Researcher: An aspartate, the second of an adjacent pair, sits on a target loop facing our nanobody. The target is a beta-microseminoprotein-like protein from Comatulida, possibly just one domain of it.

The target sequence is: MQPLIHIFFLLSVAEFTTSSNCWFSKGPCVNGKKEYRVGGRWRVRYDDHCEDCTCVKSGFACCPIPYPVDIPKSCAAIFDDKKCKYHVVRRDKPCIPCSRPVSYIG

The starting nanobody is: EVQLVESGGGLVQPGGSLRLSCAASDYISSLRSIGWYRQAPGKGREFVAAIIGGGLPIYADSVKGRFTISRDNSKNTVYLQMNSLRAEDTAVYYCAARLYGSGPEPYWGQGTQVTVSS

Co-folded model of the target and the binder:
């Protein structure tokens, strides 16, 4: 009982933590005309980011897809909205990936 | 409601630089995203660059390596530094912002014209 309650409660609370950049919407779990039941998942694509959403008991929570952090100034993140992916490349030669490993969060 | 006011557009020769500014009515650190789109005559509006939640600058492939987006939270302003400008960069540039949970459509500024002429 306690682990299930903590998991459910943490999912609800995690929707409002500043470190996650997630957000929550009360009401029915819908994406346009498509309805989802609790546990249903969908992706929302925007021109400047993508979010993964999950239906929970009292609404739905959306979190950004994993994104790169601590990018060197010599590199830049390119967003591909069709694939919902980031490509971290050299600013001086953007066809070349960033030479330093890049960490992601999300 | 977020109000956005762009400035810094103008006429520039190819290879030149411009810096656009966008002043926001809300704290930009609290927005889901804030950034720049552009619309050339007879074309649709296309993404250029944004700062998304967590402060990550992101760019469209078409402007990689030439443009830099930055923000100044104390002035509630986002900037687009455009270098190595080309004729194809000619467009109206719009500032756009989105709040958490406000749906897919951003709030738009009025736009500022950038013209790159040879």
């Amino acid at each position: 009982m306690q682990p299930l309650i903590h998991i459910f409660f943490l999912l609800s609370v995690a929707e409002f933590t500043t470190s996650s950049n997630c957000w929550f919407s009360k009401g029915p779990c819908v994406n346009g005309k498509k309805e989802y039941r609790v546990g249903g998942r969908w992706r929302v694509r925007y021109d400047d980011h993508c979010e993964d959403c999950t239906c929970v008991k009292s609404g739905f929570a959306c979190c950004p897809i994993p994104y790169p952090v601590d990018i060197p100034k010599s590199c830049a993140a390119i967003f591909d909205d069709k694939k919902c992916k980031y490509h971290v490349v050299r600013r001086d030669k953007p066809c070349i990936p960033c030479s330093r490993p890049v960490s992601y969060i999300g | 409601e977020v109000q956005l006011v762009e400035s810094g557009g103008g006429l520039v020769q190819p290879g030149g630089s411009l810096r656009l500014s966008c002043a926001a009515s809300d704290y930009i650190s609290s927005l889901r995203s804030i950034g720049w789109y552009r619309q050339a005559p007879g074309k649709g509006r296309e993404f250029v660059a944004a700062i998304i939640g967590g402060g990550l600058p992101i760019y469209a492939d078409s402007v990689k390596g030439r443009f830099t987006i930055s923000r100044d939270n104390s002035k509630n302003t986002v900037y687009l530094q455009m270098n190595s400008l080309r004729a194809e960069d000619t467009a109206v540039y719009y500032c756009a912002a989105r709040l958490y949970g406000s749906g897919p459509e951003p709030y738009w500024g009025q736009g500022t014209q950038v013209t790159v002429s040879s």

Modeller: That aspartate is target D48, numbering each chain sequentially rather than by an antibody scheme. All structures and binding effects here are predictions, and experiments might disagree. Each mutant is compared with the template, meaning the best design so far.

Researcher: If we make P57L in the binder's CDR2, do we lose predicted affinity?

Modeller: Yes, it falls sharply. P57 only grazes target A77, yet with leucine no reliable binding pose emerges. Contacts don't explain this, though proline's rigidity may hold the neighbouring binder residues in place.

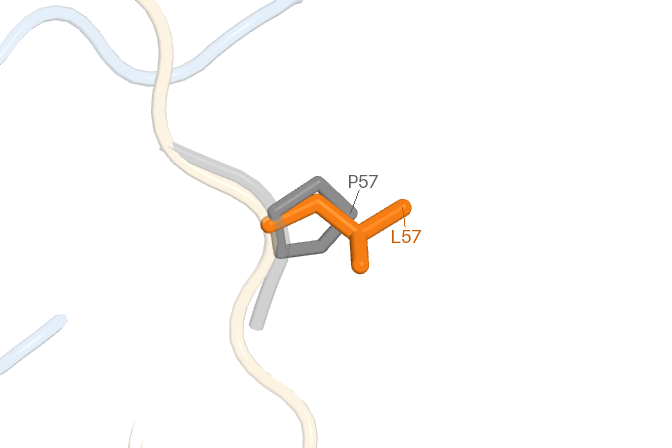
P57L is shown without any target residue in range, in close-ups that colour old side chains gray, new ones orange and target residues blue. Here and below, any dashes link polar atoms that lie close in one sampled model; the discussion ignores those that don't recur across predictions.

Researcher: Is Y59E, also in CDR2, predicted to be the better binder?

Modeller: No, predicted worse. Y59 rests against target A76, hydrogen-bonds to R91 and pairs its backbone with A77 and F79. Glutamate forms a salt bridge to R91 but loses A76 and F79. That bridge and new contacts around target D47 and D48 apparently cannot compensate.

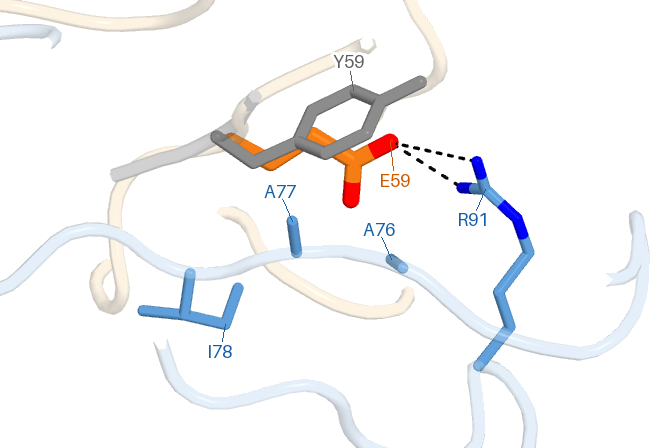
Y59E is shown with target A76, A77, I78 and R91.

Researcher: Imagine the template with only S33T in CDR1. How would affinity compare?

Modeller: The prediction is much lower. Serine hydrogen-bonds to target D48, whereas threonine hardly reaches it, and binder R32 loses contact with target H49. The added methyl may keep the hydroxyl from lining up.

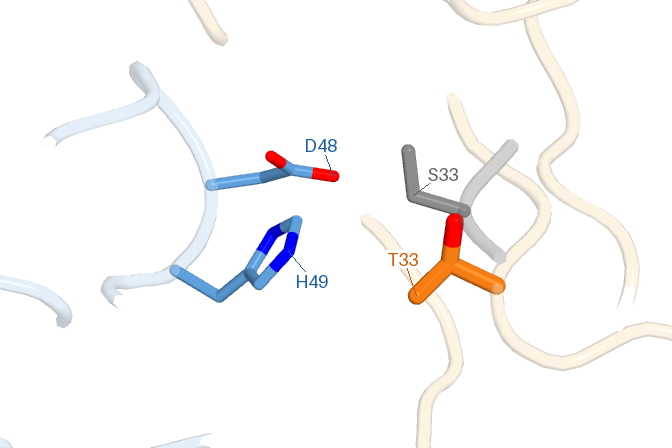
S33T is shown with target D48 and H49.

Researcher: Quick check on R98N in CDR3: gain, loss or wash?

Modeller: A predicted loss. Arginine lies against target Y46 and forms a salt bridge with D48. Asparagine, shorter and neutral, makes no lasting contact. Binder R32 picks up Y46 and binder Y37 bonds to D47, but that seems insufficient.

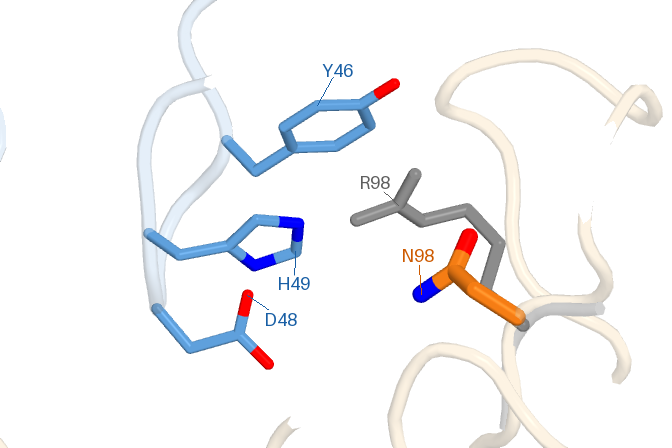
R98N is shown with target Y46, D48 and H49.

Researcher: Does I58V in CDR2 raise, lower or preserve binding?

Modeller: It raises predicted binding and joins the template. Isoleucine touches target D48, F79 and Y86, and valine gives up F79. Meanwhile binder A50 and I52 settle against D48, and Y37 hydrogen-bonds to D47. A smaller side chain may allow closer seating, but those same contacts appear with Y59E, so they cannot be the whole explanation.

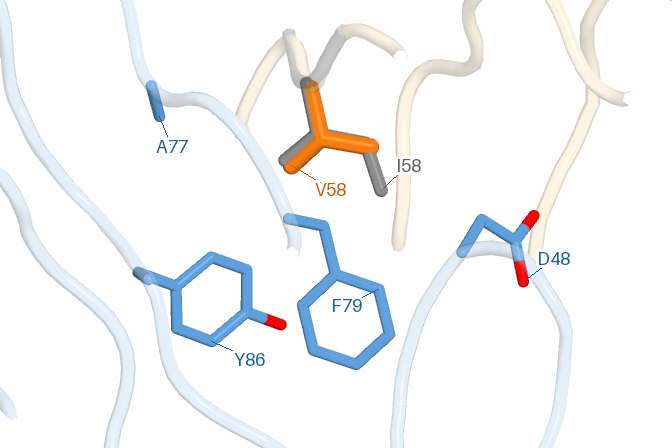
I58V is shown with target D48, A77, F79 and Y86.

Researcher: If we make Y59F, do we lose affinity?

Modeller: No, predicted affinity holds, and the template keeps tyrosine. Phenylalanine drops the hydrogen bond to target R91 but retains the A76 contact and backbone pairing with A77 and F79. Taken with Y59E, this suggests the ring matters more than the hydroxyl.

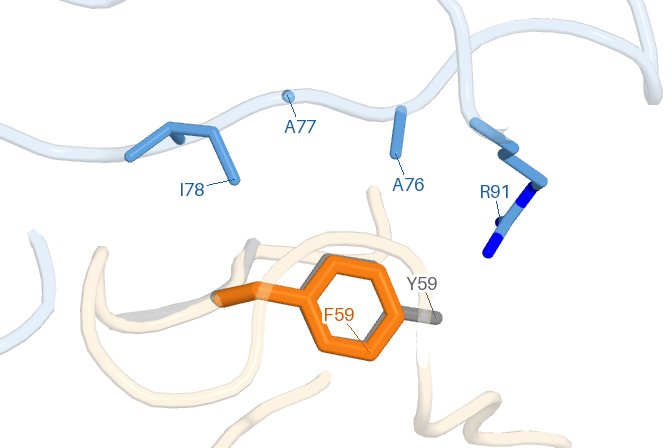
Y59F is shown with target A76, A77, I78 and R91.

Researcher: Is P104L in CDR3 predicted to bind better?

Modeller: No, predicted comparable, so proline stays. It only brushes target Y46 in this template, and leucine finds no stable partner. There seems little to lose here.

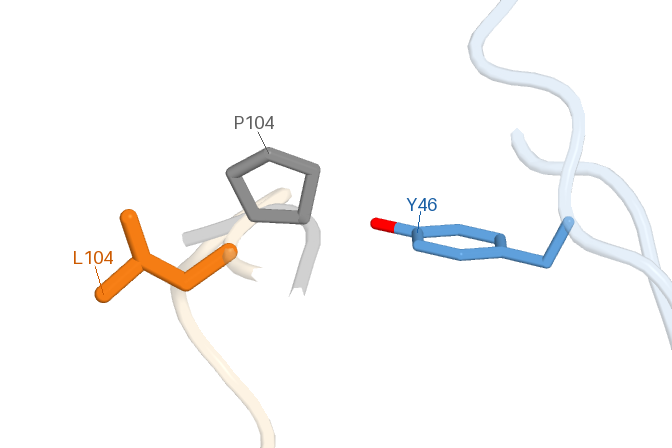
P104L is shown with target Y46.

Researcher: Suppose the only change is G53T in CDR2. How does affinity compare?

Modeller: It is roughly unchanged in the prediction, and we don't adopt it. Glycine scarcely meets target N21 and Y67. Threonine nestles against both, but binder Y100 stops packing against N21, which may offset the benefit.

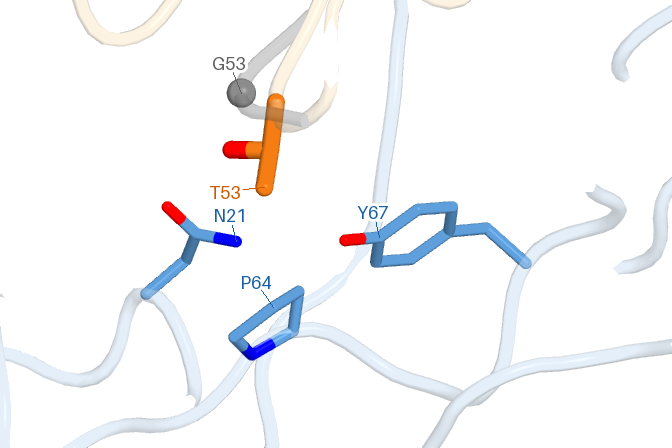
G53T is shown with target N21, P64 and Y67.

Researcher: And G53L: gain, loss or wash?

Modeller: A predicted gain, which becomes the template. Leucine turns glycine's faint contacts with target N21 and Y67 into firm ones and also reaches P64. A longer, nonpolar side chain plausibly covers the proline and tyrosine rings in a way threonine cannot.

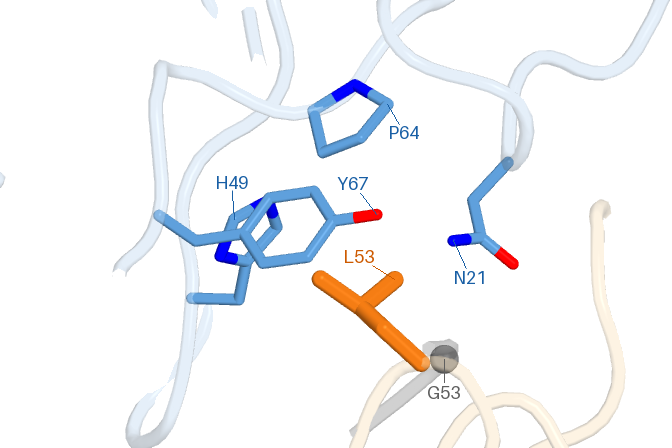
G53L is shown with target N21, H49, P64 and Y67.

Researcher: Does R32Y in CDR1 raise, lower or preserve binding?

Modeller: It preserves predicted binding, and arginine stays. R32 leans on target H49 and forms a salt bridge with E51. Tyrosine touches and hydrogen-bonds to both, while binder R98 regains its bridge to D48. A positive charge at 32 therefore looks optional.

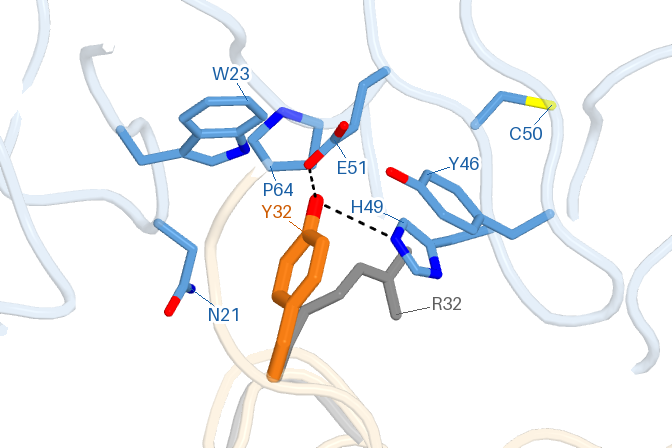
R32Y is shown with target residues including Y46, H49 and E51.

Researcher: If we make I52W in CDR2, do we lose affinity?

Modeller: Yes, predicted affinity drops steeply. Isoleucine fits against target D48 and Y86. Tryptophan leaves both for H49, P64 and Y67, while binder V58 picks up F79. The indole is probably too large for the original space, and its new contacts seem a poor substitute.

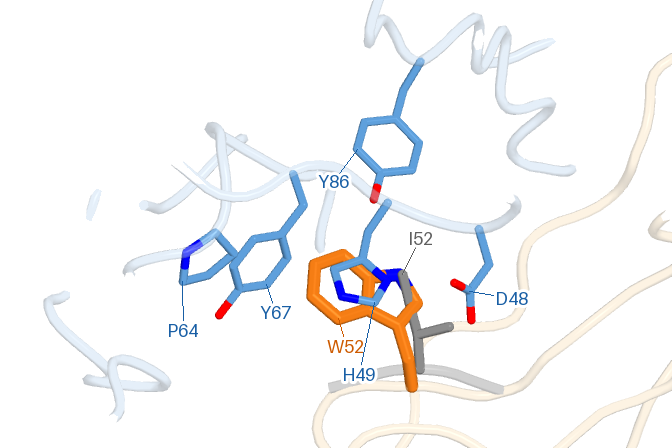
I52W is shown with target D48, H49, P64, Y67 and Y86.

Researcher: Is L53Y predicted to be the better binder?

Modeller: No, about equal, so leucine remains. Tyrosine keeps leucine's contacts with target N21, P64 and Y67 and adds H49. Once that patch is covered, extra bulk appears tolerated but unrewarded.

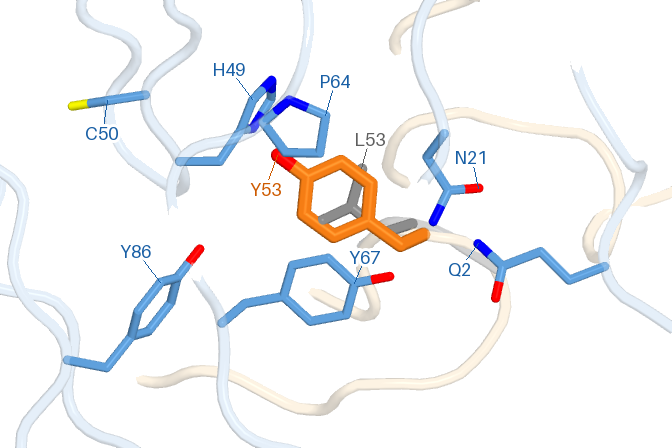
L53Y is shown with target residues including N21, H49, P64 and Y67.

Researcher: Picture the template with just R32D. How would affinity compare?

Modeller: It is predicted to be far lower. Arginine engages target H49 and E51, but the aspartate mutant has no dependable pose. Since neutral tyrosine is tolerated, the likely trouble is a short, negative side chain facing E51, with D48 nearby.

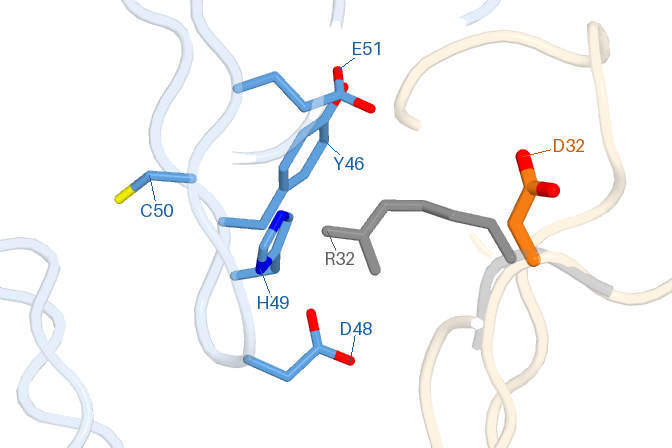
R32D, overlaid on the earlier design's pose, is shown with target Y46, D48, H49, C50 and E51.

Researcher: What about G101S in CDR3: gain, loss or wash?

Modeller: A predicted wash, so it isn't kept. Glycine just skims target W23, and serine sits against it, apparently adding too little to matter.

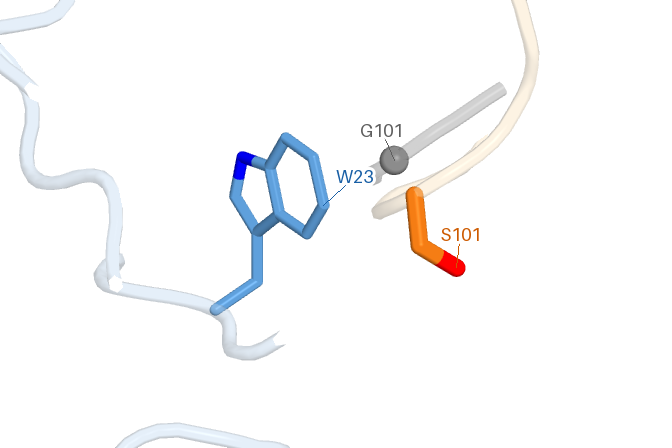
G101S is shown with target W23.

Researcher: Does G101Y raise, lower or preserve binding?

Modeller: It preserves it in the model, and glycine stays. Tyrosine goes beyond glycine's light touch to lie against target W23 and S25. Neither a small nor a large side chain helps, so this position may be peripheral.

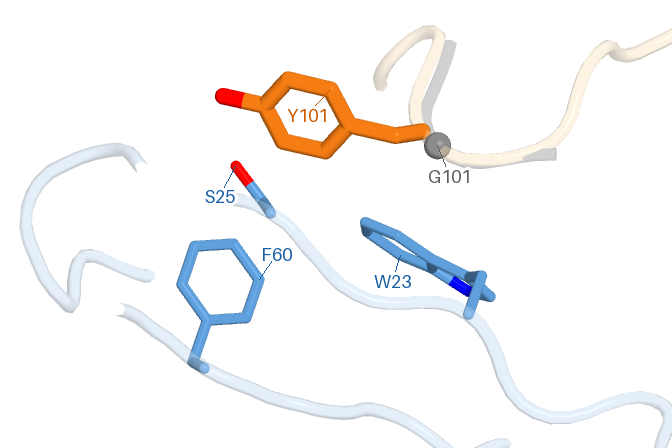
G101Y is shown with target W23, S25 and F60.

Researcher: If we make Y100L in CDR3, do we lose affinity?

Modeller: No, we gain predicted affinity and carry it forward. In this template, tyrosine touches and hydrogen-bonds to target N21. Leucine instead rests on W23, a natural partner for a nonpolar side chain. Binder R98 bridges to D48 and P104 meets Y46, while R32 loses H49, so the benefit may partly reflect the loops resettling.

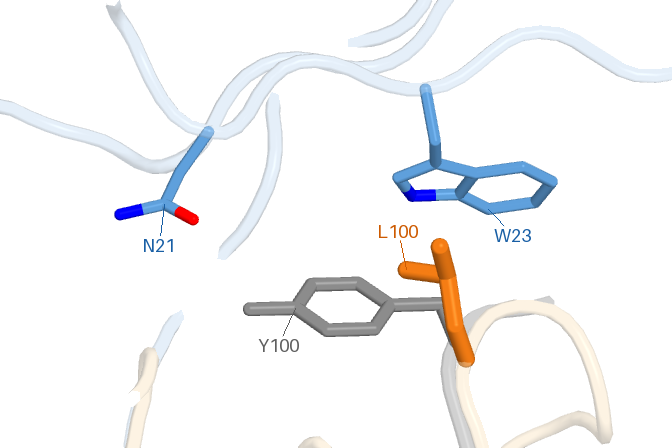
Y100L is shown with target N21 and W23.

Researcher: Is L53G predicted to bind better?

Modeller: No, predicted far worse, so leucine is retained. Glycine loses target P64 and hardly meets N21 or Y67, and binder I52 loses H49. New contacts from binder L56 to I71 and from R98 to D47 don't rescue it. This reversal supports the value of filling that space.

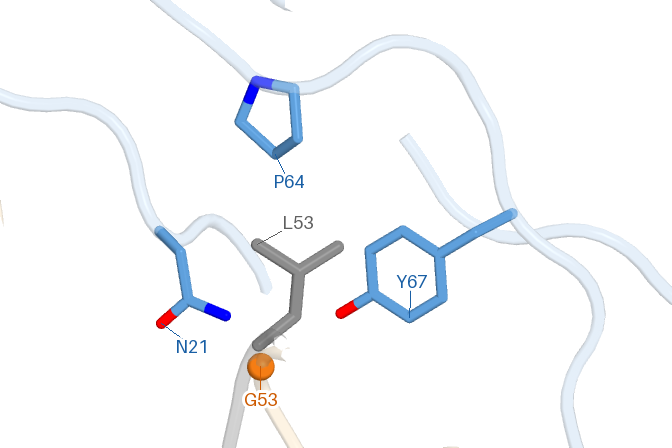
L53G is shown with target N21, P64 and Y67.

Researcher: Which design comes out best overall?

Modeller: The one combining I58V, G53L and Y100L. It is predicted to bind far better than the start, with a confidently modelled interface.

Its sequence is: EVQLVESGGGLVQPGGSLRLSCAASDYISSLRSIGWYRQAPGKGREFVAAIILGGLPVYADSVKGRFTISRDNSKNTVYLQMNSLRAEDTAVYYCAARLLGSGPEPYWGQGTQVTVSS

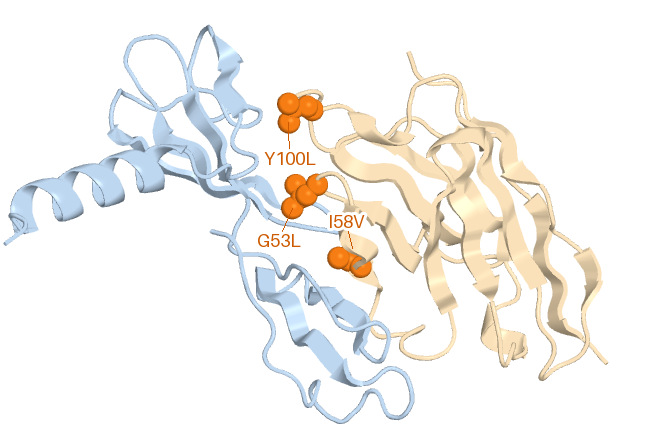
The final complex shows the target in pale blue, the binder in pale orange and side chains that differ from the start as orange spheres.

Researcher: So what does this target want from a binder?

Modeller: Around the target's acidic loop, the predictions favor serine at binder position 33 and arginine at 98, both engaging D48, with framework Y37 and F47 against D47. Position 32 suits a long hydrogen-bond donor, arginine or tyrosine, facing E51.

In CDR2 they favor compact nonpolar residues, I52 and V58, against target D48 and Y86, and leucine or tyrosine at 53 to cover N21, P64 and Y67. They also favor proline at 57 and an aromatic ring at 59, where the backbone pairs with a target strand. In CDR3, leucine at 100 suits target W23, while 101 and 104 tolerate the changes tried.

The predictions argue against acidic residues at 32 or 59, threonine at 33, tryptophan at 52, glycine at 53, leucine at 57 and asparagine at 98.